# Side-chain replacements in an antibody Fv against a bacterial eL8/eL30/eS12/Gadd45 domain protein

Target, a bacterial protein containing a ribosomal protein eL8/eL30/eS12/Gadd45 domain: MSNRTRRRLRLRPTLPSTKRSRVKAKRRAETLRLLGLARRAGAVAPGTDAARRSVRRGEARLVLMAGDASGVQLDKIRKELKKRPIPQAILGDRATLGAAIGKAPLAAVAVTDESFATRLLQDLEHEIEVASDVEGQR

Starting Fv: VH: EVKLQESGPSLVKPSQTLSLTCSVTGDSLTNRFWSWIRQFPGNRLEYMGFVLIADFIGYNPSLKSRISITRDTSKNQYYLDLNSVTTEDTAVYYCANGNGDYWGQGTTVTVSS VL: DIELTQSPATLSVTPGNSVSISCRASQSLNLNGVRNYLFWYQQKSHESPRLLIKYATELVSGIPSRFSGSGSGTDFTLSINSVETEDLAVYFCQQNLGNLYTFGGGTKLEIK

The site spanned two helical stretches of the target, around R27 to L37 and A117 to H126, along with R61, P87 and the C-terminal tail. Antibody residues are marked VH or VL and numbered sequentially along each chain; unmarked residues belong to the target. Every structure and binding effect described here was computed, not measured. The starting Fv served as the first lead.

## The VL loops and VH CDR-H2

The first mutant was VL R35->Y/VL E58->W. VL R35 had formed salt bridges with E30, D123 and E127, while VL E58 had paired with R27. The mutant was a far poorer predicted binder. It could not be placed reliably on the target, so its contacts are unknown, though losing charge pairs at both positions is a plausible cause.

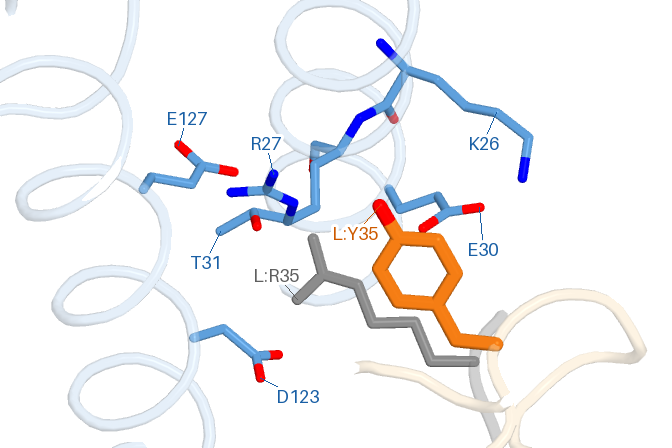
VL R35->Y overlaid on the earlier pose near E30, D123 and E127, with the old side chain gray, the new one orange and target residues blue. Each close-up shows one of several predicted models, with close polar atoms joined by dashes; some don't hold up in repeat predictions, and the text doesn't count them.

In VH F56->M/VL R35->W, the arginine was exchanged along with a phenylalanine that lay against R61, P87, A117 and L121. The pair was predicted to destabilize the complex. Methionine kept much of the nonpolar contact, whereas tryptophan rested on K26 and E30 without salt bridges. The lost charge seems the likelier culprit, but this mutant could not separate the two.

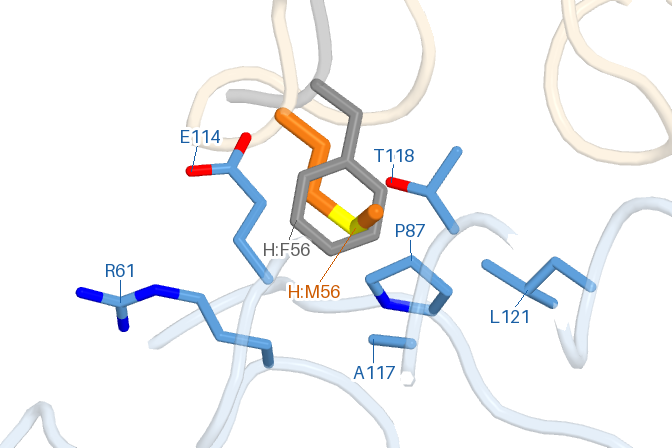
VH F56->M beside R61, P87, A117 and L121.

VH D55->T/VL Y55->N altered an aspartate with no lasting target contact and a tyrosine that hydrogen-bonded to D123 and leaned on H126. By the model, this mutant was more likely to bind, and it became the current lead. The Fv shifted, and VH T55 hydrogen-bonded to R61 and the P85 backbone, while VL N55 made no stable contact. Either replacement could have driven the gain.

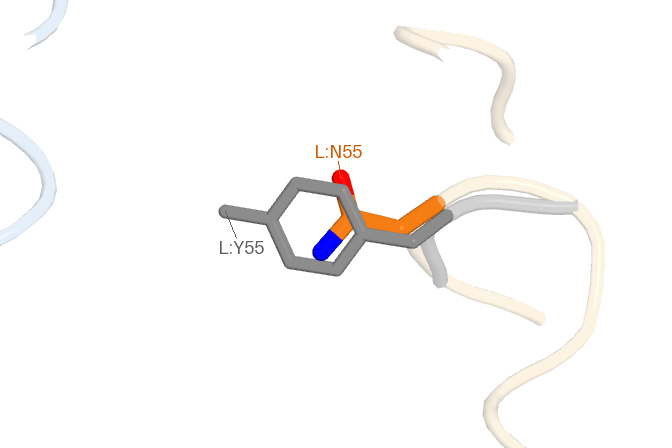
VL Y55->N, with the old binder overlaid on the new pose and no target residue near enough to draw.

VL V34->I enlarged a side chain that touched E30 and R33. It was predicted to stabilize the complex and was carried forward. Isoleucine also reached L34 and L37, suggesting that its extra carbon fitted the nonpolar face of this helix.

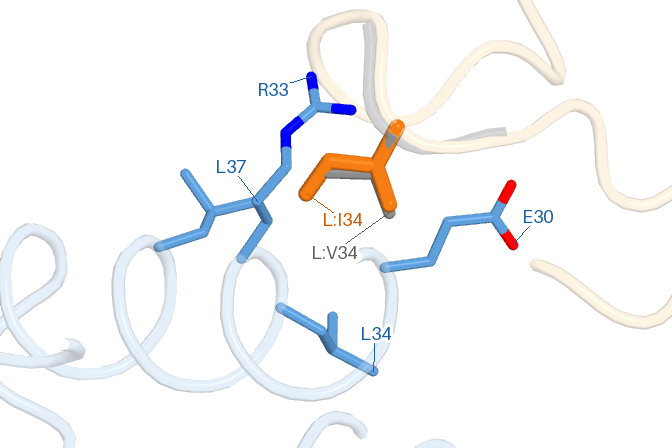
VL V34->I among E30, R33, L34 and L37.

VH I53, which sat against I86 and P87 in the current lead, was tested with VH I53->K. The result was a poorer predicted binder. Lysine kept only the P87 contact, and its charge may have been unwelcome beside this hydrophobic patch.

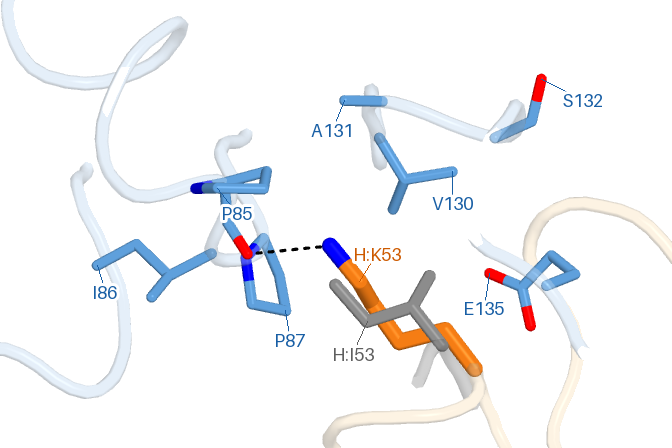
VH I53->K near P85, I86, P87 and V130.

## Around the Q122 to E125 helix surface

VH N99->D/VL I34->Y replaced an asparagine hydrogen-bonded to E125 and the isoleucine lying against L34 and L37. This mutant was less likely to bind, by the model. Aspartate put a negative charge next to E125, which probably repelled it. Tyrosine gained hydrogen bonds to D123 and the E30 backbone, but nearby VL L31 lost its hold on L37 and R119, so either replacement may have hurt.

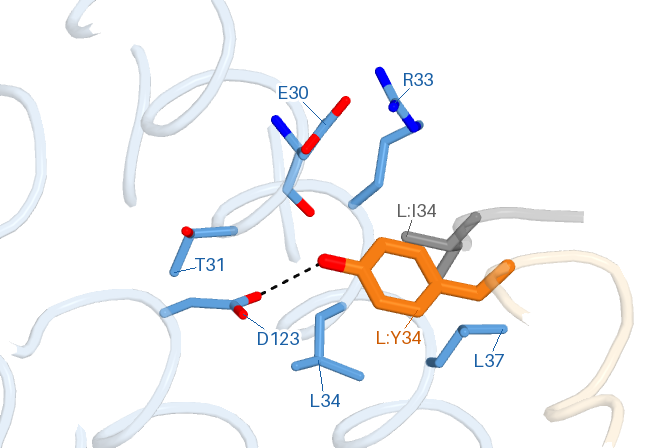
VL I34->Y near E30, L34, L37 and D123.

VH N99->I/VL Y101->K changed the same asparagine and a tyrosine hydrogen-bonded to Q122. Predicted binding stayed about level, and the current lead was kept. The new side chains only grazed E125 and Q122, respectively, and the contacts do not explain why losing both bonds cost so little.

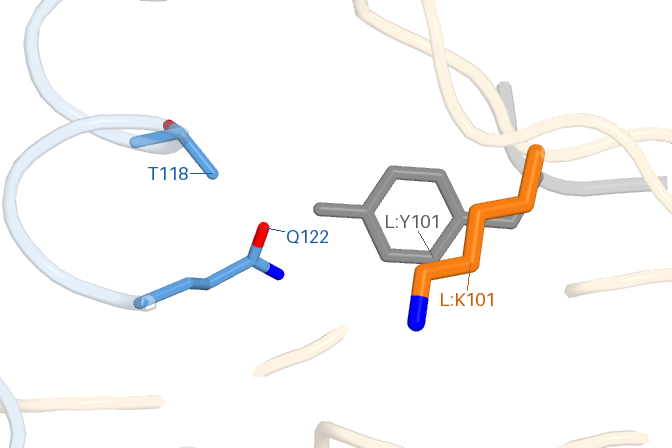
VL Y101->K beside T118 and Q122.

VH N31->R lengthened a residue that just brushed E125 and I128. The model found little difference, so it was not adopted. Arginine bonded to the I128 backbone and VH R32 regained a salt bridge with E125, but VH F33 lost its backbone bond to E125. Gains and losses may have cancelled.

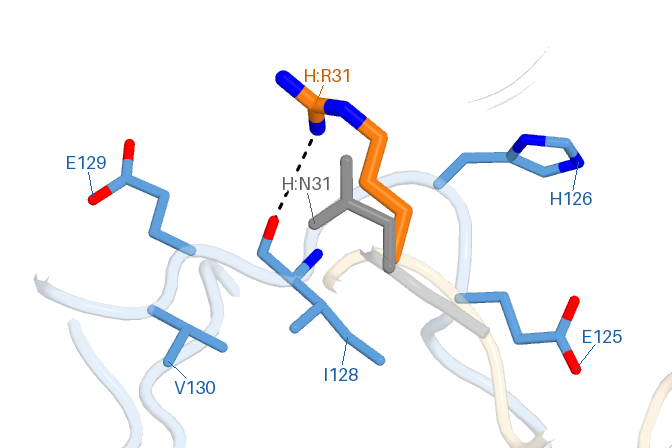
VH N31->R near E125, H126 and I128.

VH G98->L/VL N99->K combined replacements at a glycine with no regular target contact and an asparagine hydrogen-bonded to S115. This was a better predicted binder and took over as the current lead. Leucine made no lasting contact either, and lysine scarcely reached S115. Elsewhere, VH N31 settled against I128 and the VH A54 backbone bonded to D133, so the benefit was perhaps indirect and cannot be assigned to one replacement.

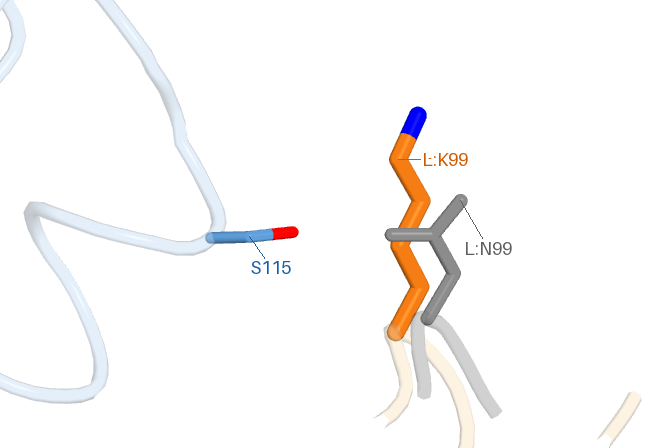
VL N99->K next to S115.

## The P87 patch and the E30 helix

In VH N31->R/VH I53->T, the outgoing asparagine touched I128, and the isoleucine touched I86, P87 and V130. The modelled complex was about as stable as before, and the current lead stayed. Arginine lay against H126 and V130, while threonine hardly met P87. A small neutral residue may be easier to accommodate there than lysine, or the arginine may have compensated.

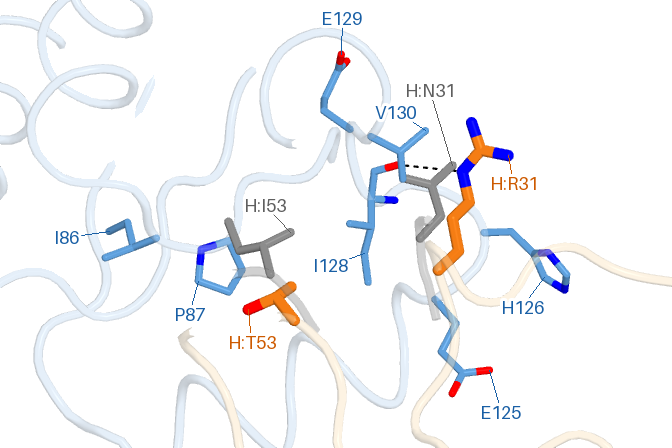
VH N31->R/VH I53->T near I86, P87, H126, I128 and V130.

VH T55->D/VL I34->V restored two starting residues. The threonine had bonded to R61 and P85, and the isoleucine now touched E30, R33 and L37. Together the reversions were predicted to destabilize the complex. Aspartate kept only a glancing contact with P85, while valine reached the same residues as isoleucine. That points toward the lost hydrogen bonds, although the smaller valine may also have fitted less snugly.

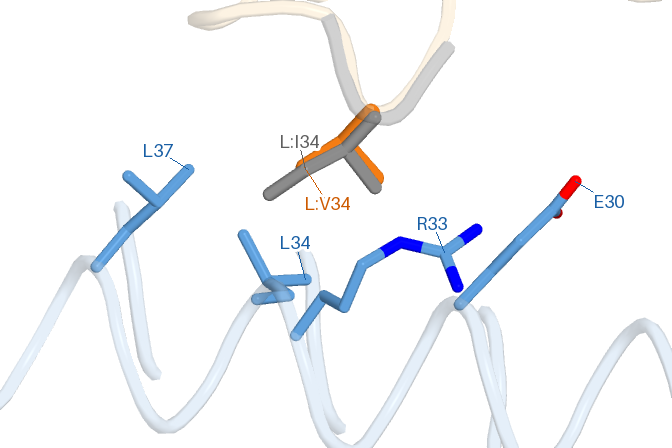
VL I34->V beside E30, R33, L34 and L37.

VL R35->W was then made alone, replacing an arginine that bridged E30 and D123 despite lying near the positive R27. By the model, the mutant was far less likely to bind. Tryptophan touched only E30, and contacts with R119, E125 and D133 disappeared elsewhere. A bulky neutral ring apparently could not stand in for the charge.

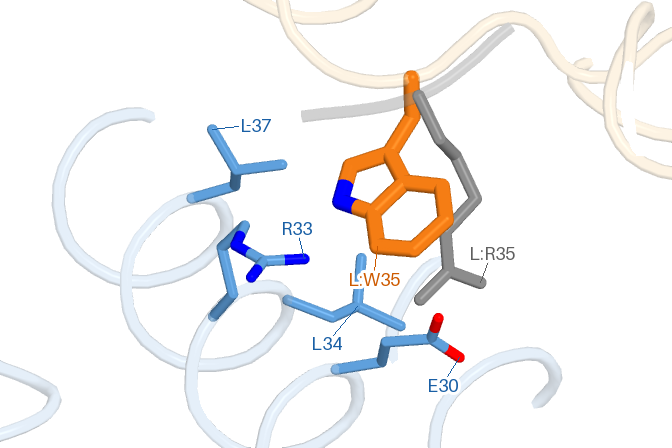
VL R35->W near E30, R33, L34 and L37, with the old binder overlaid on the new pose.

VL R35->A trimmed the same bridging arginine to a methyl group. This gave a poorer predicted binder, though the drop was smaller than with tryptophan. Alanine no longer engaged the target, and VH framework contacts with R138 were lost. Since small and large replacements both fell short, the salt bridges probably mattered, with bulk adding a further penalty.

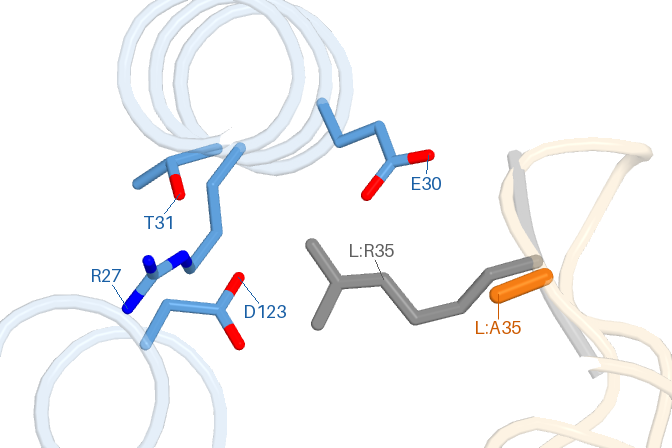
VL R35->A near R27, E30, T31 and D123.

## The T118 to I128 stretch

VL Y101->I exchanged the tyrosine bonded to Q122 for a branched aliphatic residue. The replacement was predicted to destabilize the complex. Isoleucine made no sustained contact, and VH lost bonds to D133 and R138. Because lysine had been tolerated in a double mutant, this position may need length or polarity more than that particular hydrogen bond.

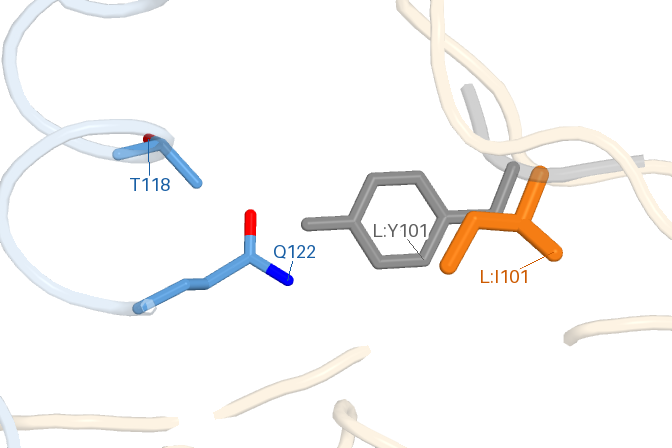
VL Y101->I beside T118 and Q122.

VH F33->I replaced a ring spread across T118, L121, Q122 and E125. Predicted binding was essentially unchanged, and the current lead was retained. Isoleucine touched only L121, so that hydrophobic contact may be the part that counted.

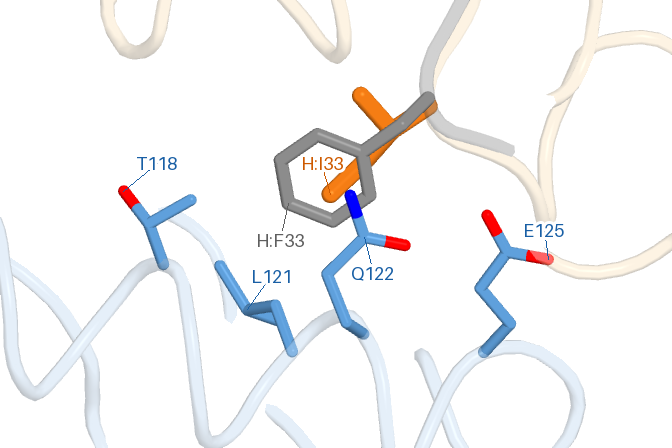
VH F33->I facing T118, L121, Q122 and E125.

VH L52->G removed a side chain nestled among P87, L121 and I128. The mutant was less likely to bind, by the model. Glycine touched none of them, and the Fv shifted, bringing VH I53 onto L121 and the acidic VH D101 near E125. Leucine had probably anchored the loop by filling this hydrophobic space.

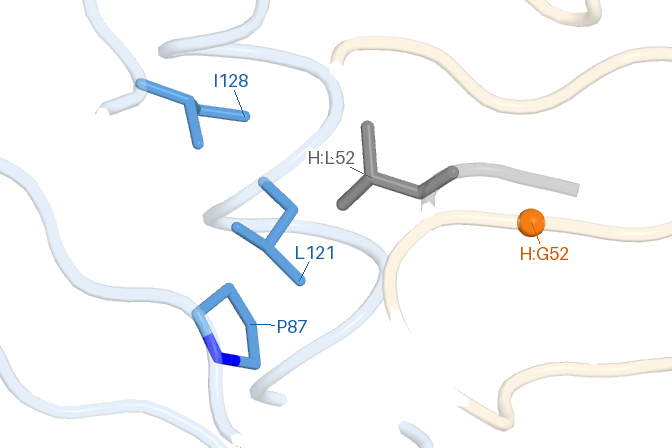
VH L52->G among P87, L121 and I128.

## The resulting interface

The best design carried VH D55->T/VH G98->L/VL V34->I/VL Y55->N/VL N99->K. It was a far better predicted binder than the starting Fv, and its interface was modelled with confidence.

Its sequence: VH: EVKLQESGPSLVKPSQTLSLTCSVTGDSLTNRFWSWIRQFPGNRLEYMGFVLIATFIGYNPSLKSRISITRDTSKNQYYLDLNSVTTEDTAVYYCANLNGDYWGQGTTVTVSS VL: DIELTQSPATLSVTPGNSVSISCRASQSLNLNGIRNYLFWYQQKSHESPRLLIKNATELVSGIPSRFSGSGSGTDFTLSINSVETEDLAVYFCQQNLGKLYTFGGGTKLEIK

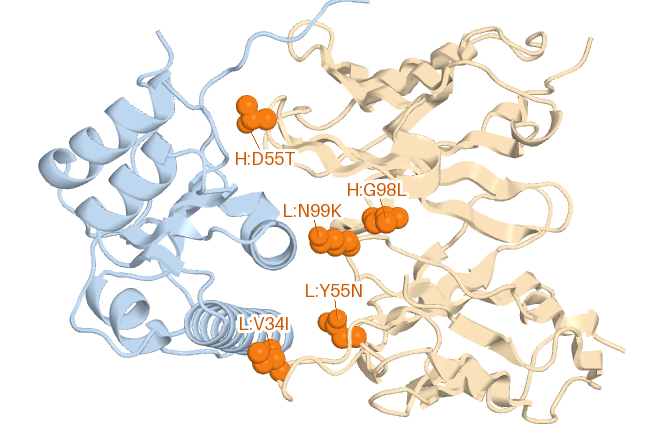
The whole final complex, with the target pale blue, the Fv pale orange and side chains that differ from the start as orange spheres.

Against this target, the predictions favor an arginine at VL 35 to pair with E30 and D123, and an isoleucine at VL 34 against the helix bearing L37. They also favor hydrophobic cover for P87 and L121, supplied by VH L52 with VH F56 alongside. VH 33 accepted either phenylalanine or isoleucine, and tyrosine suited VL 101 beside Q122. With less certainty, since they were tested only in pairs, the predictions support threonine over aspartate at VH 55 and keeping VH L98, VL N55 and VL K99.

They argue against an uncharged residue at VL 35, especially a bulky one, and against glycine at VH 52, lysine at VH 53 and isoleucine at VL 101. An acidic side chain facing E125 is probably best avoided too.